The target is a DUF1877 domain-containing protein from Streptomycetaceae, possibly one domain of it: MSPCGRLSVAPGTISGMGVRYDYFAAADDAGALARLHGDLGAVDDEFGLTGLKGADPDLILGPVEAGLTGRSVAEVEDDPRFTRLISDPQAEDRCLVTLTGTLRDALAGARPERLGQTAMTVVSGPEDSAGWDADLLADFLQRLAELSRHARVTHQQLYCLISL

The starting design is a minibinder of 77 residues: SNRNKIKALTQFNGIYYEFLFELLPDGTSEALISVEGKKYRAILDSKGNFVESDNLPDEIKYLAKTKHKRFLKYLRQ

Predicted complex (target, then binder):
């Protein structure tokens, strides 16, 4: 470990490429798209969620909403707004998807204990999806719930920017 | 434009995956999968079942099925 910022990185490896998942609130799709293009500047930094590796909305949010609402994953994923792509599908380095209003409302209404239990249930799911750390997922859900409470009070929708 | 072709990205357990989905004339989808310098190919039907594939590790099967659902959903937008 180097506390002085000196780096030892293997040159030429692409395995160090990271995918960022930035969750945020916006009034509508046009406002969310403006964030993708930088038109909003830094005004939303205080409520943006960043940095949880492996928190791909396609992988995690179906089971989460299903656990919070008692609906099946298939039922949740059938919602037209479930991870709906609203950015250019041919873009190489980023895309913007929507989250459902039902997820926002379920997260906003959930107590911290319920979110922790939901994280445990999700990580115990189907064998192929069991790569999540329960504590990291619980922390992510607590933070996403905070964003969801804010969005509900301000009449905003939730989005995820997926970028390289 | 190439509406019937979409790139999907994910990072899972610290590993970066890239999927290229293409809708084929017979209604199936081709998935070309790149991960850590390895390449795989699969064909999925409209219900997300593999009808032809390389020997895919289970994690890749899971990720491909999940991203394929998103691809099909995009095609219906």
């Amino acid at each position: 470990m180097s506390p002085c910022g000196r780096l030892s990185v293997a040159p030429g490896t692409i395995s160090g490429m990271g995918v960022r998942y930035d969750y945020f609130a916006a009034a509508d799709d046009a406002g969310a798209l403006a964030r993708l293009h930088g038109d909003l500047g830094a005004v939303d930094d205080e409520f943006g969620l960043t940095g949880l590796k492996g928190a791909d909305p396609d992988l995690i949010l179906g089971p989460v909403e299903a656990g919070l609402t008692g609906r099946s994953v298939a039922e949740v994923e059938d919602d037209p707004r479930f991870t709906r792509l609203i950015s250019d599908p041919q873009a190489e380095d980023r895309c913007l998807v929507t989250l459902t209003g039902t997820l926002r409302d379920a997260l906003a209404g959930a107590r911290p204990e319920r979110l922790g239990q939901t994280a445990m249930t999700v990580v115990s799911g189907p064998e192929d999806s069991a790569g999540w750390d329960a504590d990291l997922l619980a922390d992510f859900l607590q933070r996403l719930a905070e964003l969801s409470r804010h969005a509900r009070v301000t009449h905003q929708q939730l989005y995820c920017l997926i970028s390289l | 434009s190439n509406r019937n072709k979409i790139k999907a990205l994910t990072q899972f357990n610290g590993i970066y995956y890239e999927f290229l989905f293409e809708l084929l004339p017979d209604g199936t989808s081709e998935a070309l999968i790149s991960v850590e310098g390895k390449k795989y190919r699969a064909i999925l039907d409209s219900k997300g079942n593999f009808v032809e594939s390389d020997n895919l590790p289970d994690e890749i099967k899971y990720l491909a099925k999940t991203k394929h659902k998103r691809f099909l959903k995009y095609l219906r937008q």

The site on the target combines nonpolar side chains, including Val19, Leu59, Leu85, Pro89 and Leu164, with acidic ones, including Asp56, Asp58, Glu77, Glu92 and Asp93. The binder meets it mainly with its first two strands and a helix. All structures and outcomes here are computed rather than measured, with each effect on binding judged from a predicted complex.

## Mutant 1: position 10

The binder takes asparagine in place of Thr10, a first-strand residue that hydrogen-bonds to the target's Asp56. The mutation is a predicted loser for binding, by a wide margin. The complex cannot be modelled with confidence, so no contacts explain the loss, though asparagine's low preference for strands may contribute. The starting design remains the parent sequence.

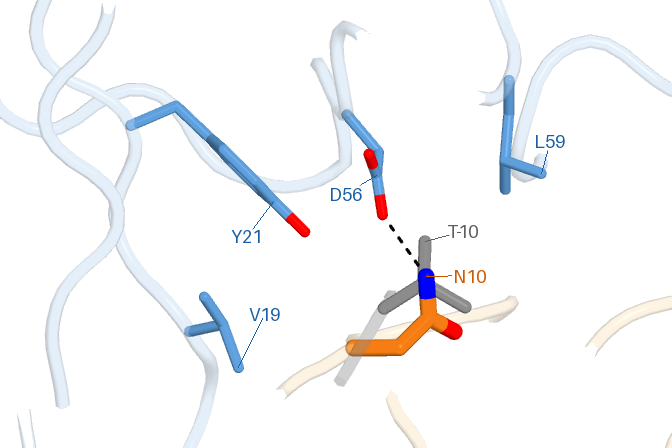
Asparagine (orange) in place of Thr10 (gray), with the target's Val19, Tyr21, Asp56 and Leu59 in blue. Here and below, any dashes link polar atoms that lie close in one sampled model; the description keeps to bonds found in a majority of the models.

## Mutant 2: positions 7 and 16

This mutant has tyrosine in place of Lys7, which forms a salt bridge from the first strand to the target's Glu92, and isoleucine in place of Tyr16, which reaches from the second strand to the target's Val19 and Leu164. Carrying both, the binder is predicted to bind better than the parent sequence, and both are kept.

Tyr7 lies against the target's Gln90 and Glu92 and hydrogen-bonds to the backbones of Pro89 and Glu92, while Ile16 rests on the target's Gly18 and Val19. The binder's Leu9 gains contact with the target's Val19 and Ile162, perhaps because the smaller residue at 16 makes room. This mutant alone cannot divide the credit.

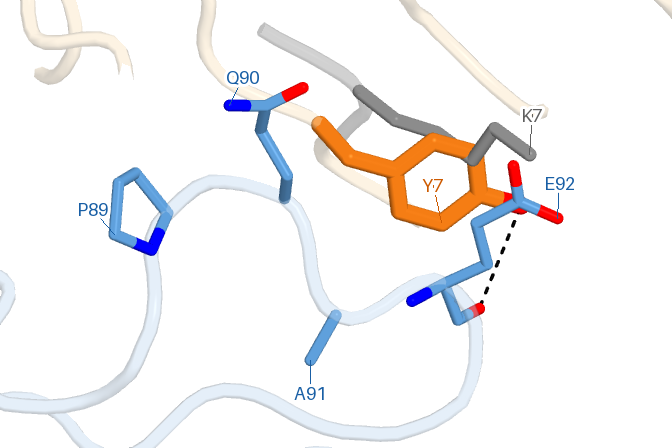
Tyrosine in place of Lys7, beside the target's Pro89, Gln90, Ala91 and Glu92.

## Mutant 3: position 18

Arginine stands in place of Glu18, a second-strand residue with no lasting hold on the target. There is reason to expect stronger binding, and the mutation joins the parent sequence. Arg18 only grazes the target's Glu92, Asp93 and Leu164. The likely benefit is electrostatic, since a positive charge replaces a negative one beside two carboxylates.

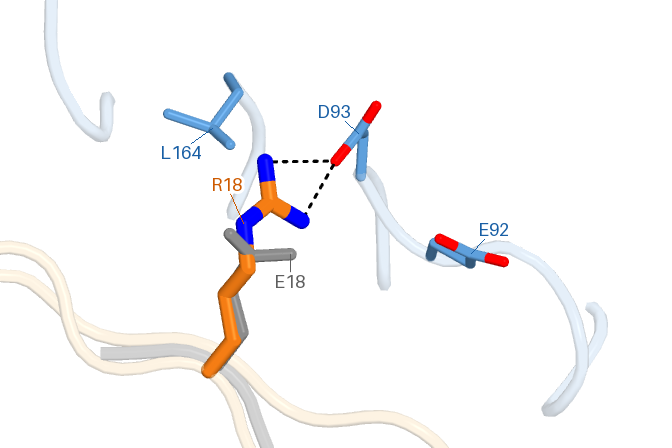
Arginine in place of Glu18, near the target's Glu92, Asp93 and Leu164.

## Mutant 4: position 7

Lysine returns in place of Tyr7, which pairs with the backbone of the target's Pro89 and leans on Gln90 and Glu92. The mutation is neutral for predicted binding, and Tyr7 stays. Lysine keeps those contacts and restores the salt bridge to Glu92. This suggests that Ile16 supplies the gain in mutant 2, although the binder now also carries Arg18.

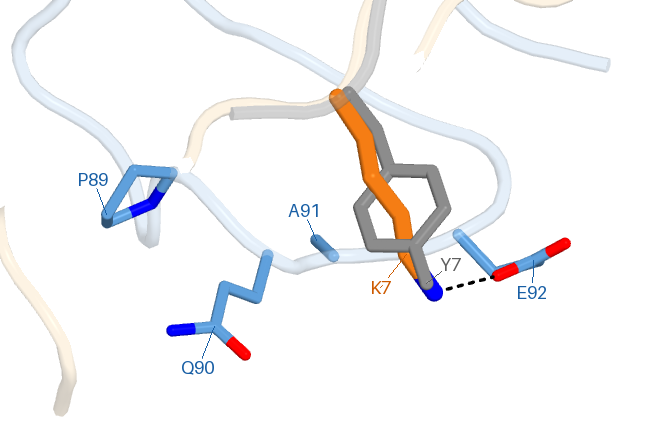
Lysine in place of Tyr7, with the target's Pro89 through Glu92.

## Mutant 5: position 11

The first strand takes valine in place of Gln11, which touches the target's Val19, hydrogen-bonds to its backbone, and bonds through its own backbone to the target's Tyr21. With valine, the modelled binder binds worse than the parent sequence, so Gln11 stays. Val11 touches both target residues and keeps the bond to Tyr21, but loses the one to Val19. Nonpolar contact apparently cannot repay that loss.

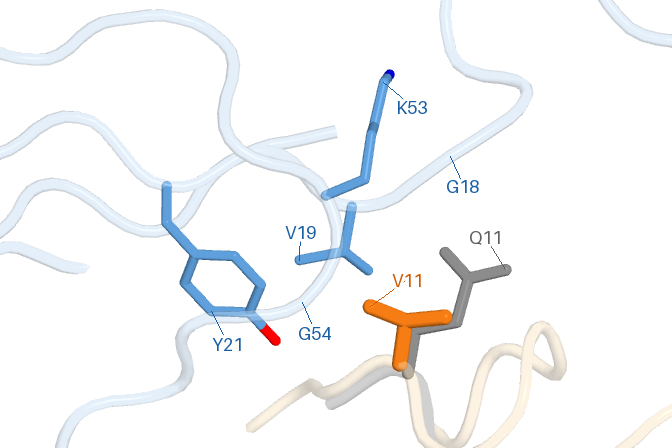
Valine in place of Gln11, near the target's Gly18, Val19 and Tyr21.

## Mutant 6: position 5

Arginine appears in place of Lys5, a first-strand residue whose backbone hydrogen-bonds to the target's Gln90. Binding is expected to be neither stronger nor weaker, and the parent sequence stands. Arg5 makes the same bond, which presumably depends little on the side chain.

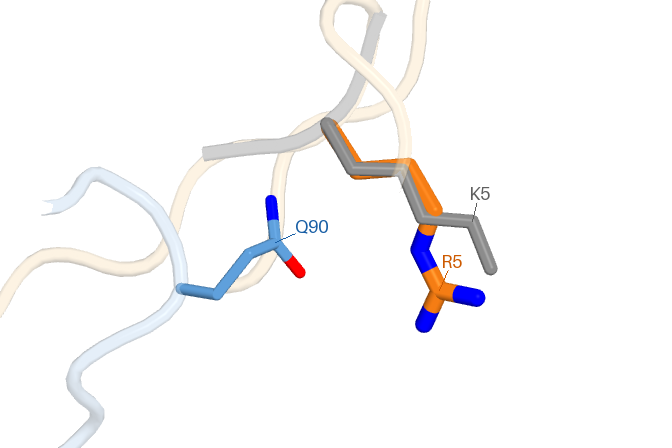
Arginine in place of Lys5, beside the target's Gln90.

## Mutant 7: position 73

The binder's helix takes tryptophan in place of Lys73, which hydrogen-bonds to the target's backbone at Glu77 and Asp79 and lies along Phe82 and Arg84. The mutation is a predicted loser and is dropped.

Trp73 touches only the target's Asp78. The binder's Arg70 also shifts to the target's Phe82, giving up its salt bridge to Asp58 and its contacts with Thr83 and Val97. A bulky, uncharged ring is probably a poor substitute for a flexible cation among backbone carbonyls.

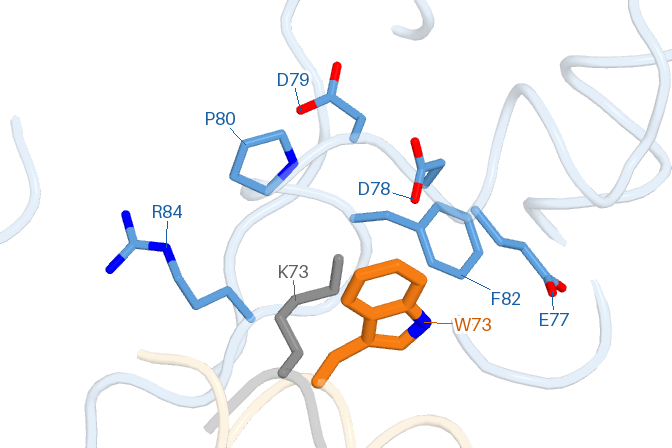
Tryptophan in place of Lys73, with the target's Glu77 through Pro80, Phe82 and Arg84.

## Mutant 8: position 6

Methionine stands in place of Ile6, a first-strand residue resting on the target's Leu85 and Pro89. Carrying it, the binder is computed to bind better than the parent sequence, and Met6 is carried forward. It touches the same two residues, and its flexible, unbranched chain may fit them more comfortably. The binder's Tyr7 also reaches the target's Ala91, and its Gln77 bonds to the backbone of the target's Leu85.

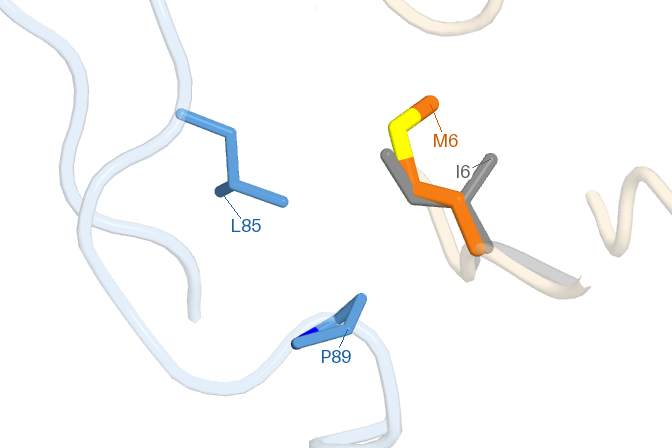
Methionine in place of Ile6, beside the target's Leu85 and Pro89.

## Mutant 9: positions 2 and 73

Glutamine in place of Asn2 accompanies arginine in place of Lys73. Asn2, in a loop, bonds through its backbone to the target's Gln90, and Lys73 meets the target's Glu77, Asp79, Phe82 and Arg84. There is reason to expect no real change in binding, and neither mutation is kept.

Gln2 merely brushes the target's Pro89 and Gln90. Arg73 forms a salt bridge to the target's Asp58 and hydrogen bonds to Thr83 and the backbone of Phe82. Unlike tryptophan, it seems to replace the polar contacts it loses.

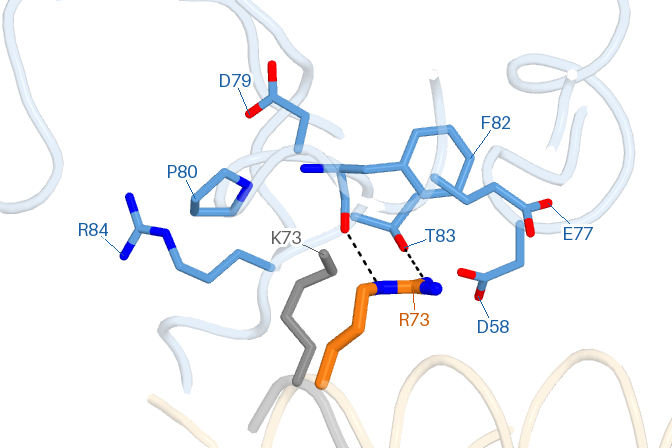
Arginine in place of Lys73, among target residues including Asp58, Glu77, Phe82 and Thr83.

## Mutant 10: position 10

The binder takes methionine in place of Thr10, which now hydrogen-bonds to the target's Tyr21 and Asp56. The prediction is neutral, and Thr10 stays. Met10 makes neither bond and simply lies against Asp56. The bonds thus look dispensable in this parent sequence, and the result with asparagine may reflect strand preference or its different background.

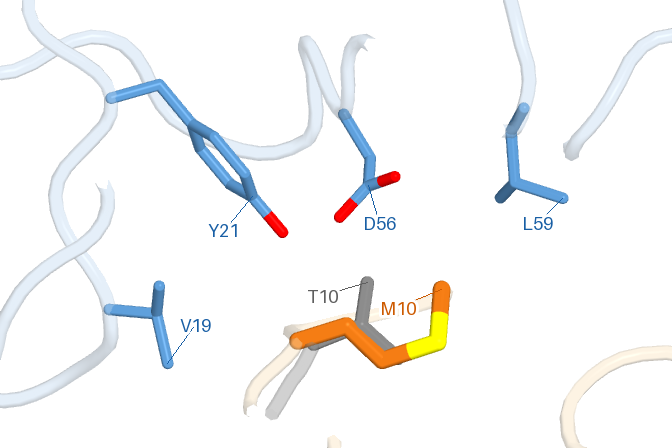
Methionine in place of Thr10, with the target's Val19, Tyr21, Asp56 and Leu59.

## Mutant 11: position 7

Alanine appears in place of Tyr7, which runs along the target's loop from Pro89 to Glu92. With alanine, the binder is predicted to bind like the parent sequence, which is retained. Ala7 loses the target's Ala91 but keeps the backbone bond to Pro89 and contact with Gln90 and Glu92, so the ring appears to add little.

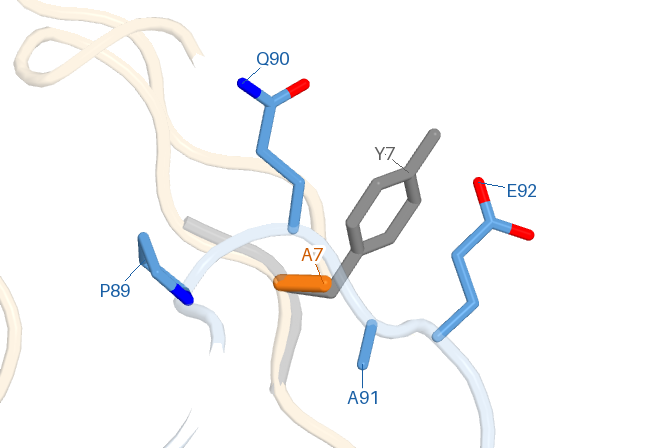
Alanine in place of Tyr7, beside the target's Pro89 through Glu92.

## Mutant 12: position 7

Arginine stands in place of Tyr7, against the same target loop. Binding is expected to be neither stronger nor weaker, and Tyr7 remains. Arg7 keeps the backbone bond to the target's Pro89 and adds a salt bridge to Glu92. As with lysine, the ion pair may do little more than repay the cost of shedding water.

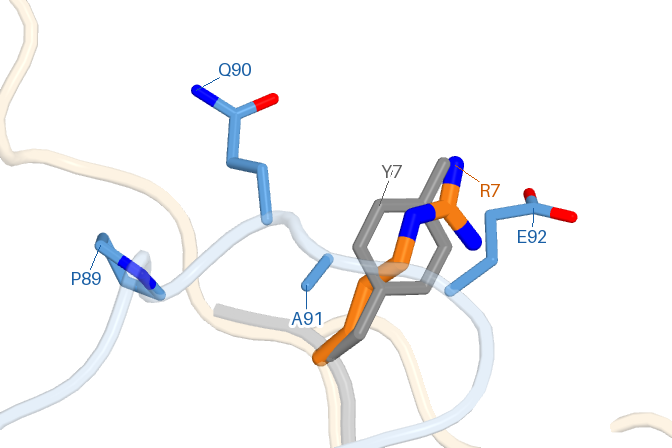
Arginine in place of Tyr7, with the target's Pro89 through Glu92.

## Mutant 13: position 62

The binder's helix takes serine in place of Tyr62, which rests on the target's Leu59. The mutation is computed to be neutral and is not kept. Ser62 makes no consistent contact with the target. The binder's Leu63 and Thr66 also cover Leu59, which may make the ring redundant.

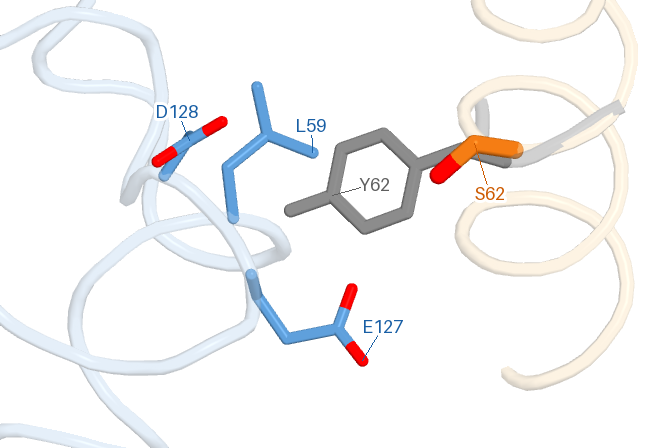
Serine in place of Tyr62, near the target's Leu59, Glu127 and Asp128.

## Mutant 14: positions 7 and 67

This mutant has lysine in place of Tyr7, beside the target's Pro89 loop, and leucine in place of Lys67, a helix residue with salt bridges to the target's Asp56 and Asp58. Carrying both, the modelled binder binds like the parent sequence, and neither is adopted. Lys7 again pairs with the target's Glu92, while Leu67 touches Asp58 but loses both bridges. Since Lys7 alone is neutral in mutant 4, those bridges are probably not essential.

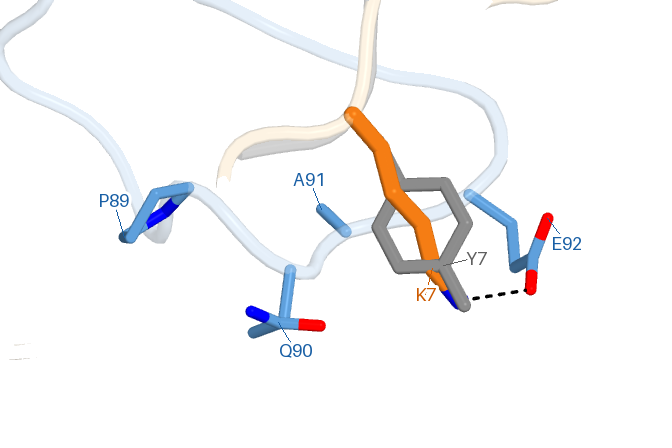
Lysine in place of Tyr7, beside the target's Pro89, Gln90, Ala91 and Glu92.

## Mutant 15: position 74

Leucine appears in place of Tyr74, a helix residue touching the target's Pro89. There is reason to expect about the same binding, and Tyr74 stays. Leu74 still meets Pro89, which may suffice even though a few contacts elsewhere lapse.

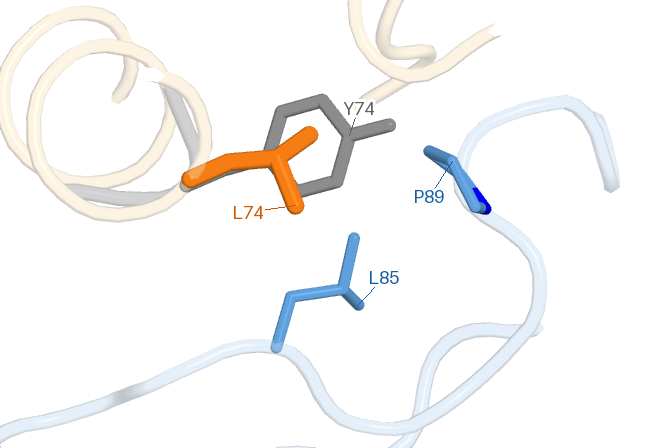
Leucine in place of Tyr74, near the target's Leu85 and Pro89.

## Mutant 16: position 2

The binder takes serine in place of Asn2, whose backbone bonds to the target's Gln90. The mutation is neutral for predicted binding and is set aside. Ser2 preserves the bond, as seems natural for a main-chain contact.

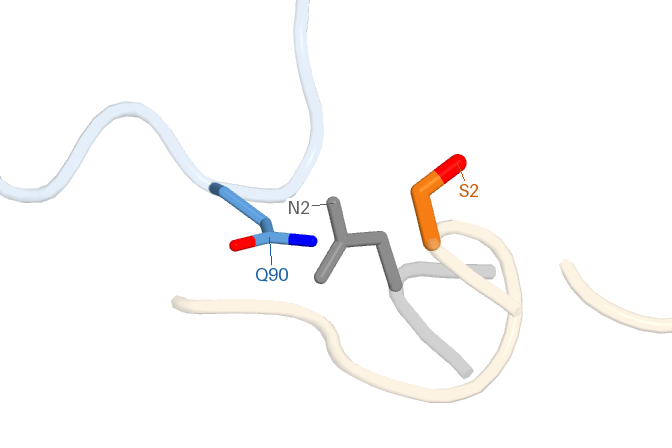
Serine in place of Asn2, beside the target's Gln90.

## Mutant 17: position 74

Phenylalanine in place of Tyr74 removes the hydroxyl from the ring resting on the target's Pro89. The binder is predicted to bind like the parent sequence, which stands. Phe74 keeps that contact, suggesting, as leucine does, that nonpolar surface is enough here.

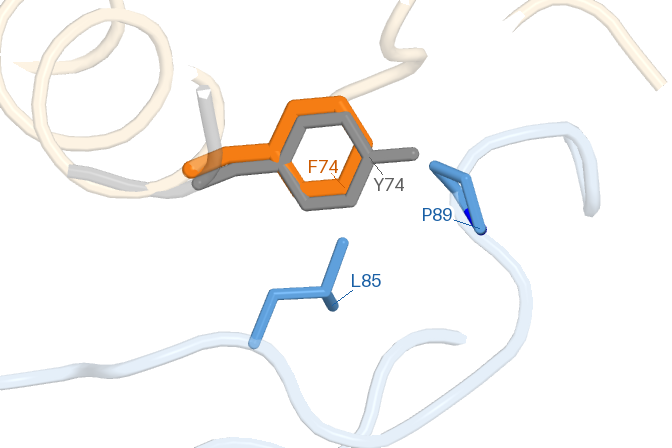
Phenylalanine in place of Tyr74, with the target's Leu85 and Pro89.

## Mutant 18: position 9

The first strand takes phenylalanine in place of Leu9, which sits among the target's Val19, Asp93, Ile162 and Leu164. Binding is expected to be neither stronger nor weaker, and Leu9 stays. Phe9 additionally reaches the target's Arg94 and Ser163, but the binder's Arg18 loses a salt bridge it has by now formed with the target's Asp93. The gain and loss may cancel.

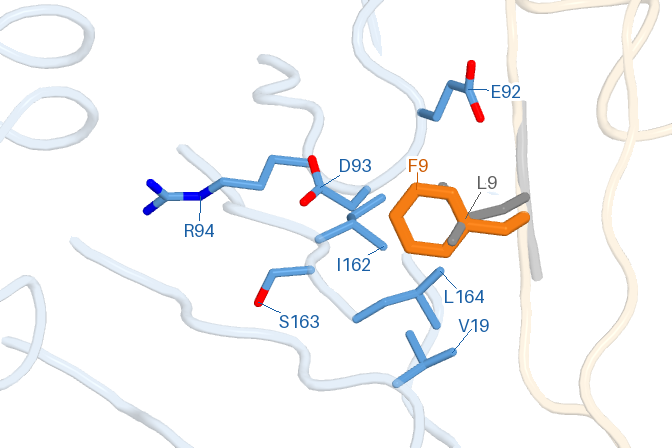
Phenylalanine in place of Leu9, among the target's Val19, Glu92 through Arg94, and Ile162 through Leu164.

## What the target favors

The best design is mutant 8, predicted to bind far better than the start through a confidently modelled interface. It has methionine in place of Ile6, tyrosine in place of Lys7, isoleucine in place of Tyr16 and arginine in place of Glu18.

Its sequence is: SNRNKMYALTQFNGIIYRFLFELLPDGTSEALISVEGKKYRAILDSKGNFVESDNLPDEIKYLAKTKHKRFLKYLRQ

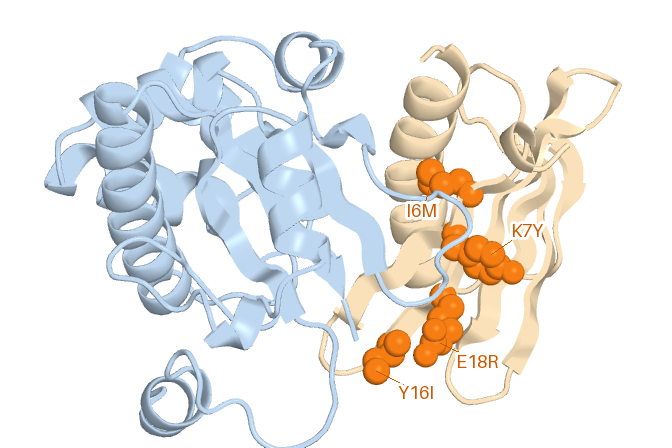
The whole final complex, with the target in pale blue, the binder in pale orange and the side chains that differ from the start as orange spheres.

On the binder's strands, the predictions favor nonpolar side chains that fit their patches: methionine at 6 against the target's Leu85 and Pro89, probably isoleucine at 16 against Val19, and leucine or phenylalanine at 9 near Ile162 and Leu164. Among polar residues, they favor glutamine at 11 for the backbone of the target's Val19, arginine at 18 beside Glu92 and Asp93, and lysine or arginine at 73 near Phe82.

Binder positions 2, 5 and 7 appear to work mainly through the backbone, and 62, 67 and 74 tolerate the replacements tried. The predictions argue against an acid at 18, valine at 11, tryptophan at 73 and, at least in the starting design, asparagine at 10, where threonine or methionine serves in the later parent sequence.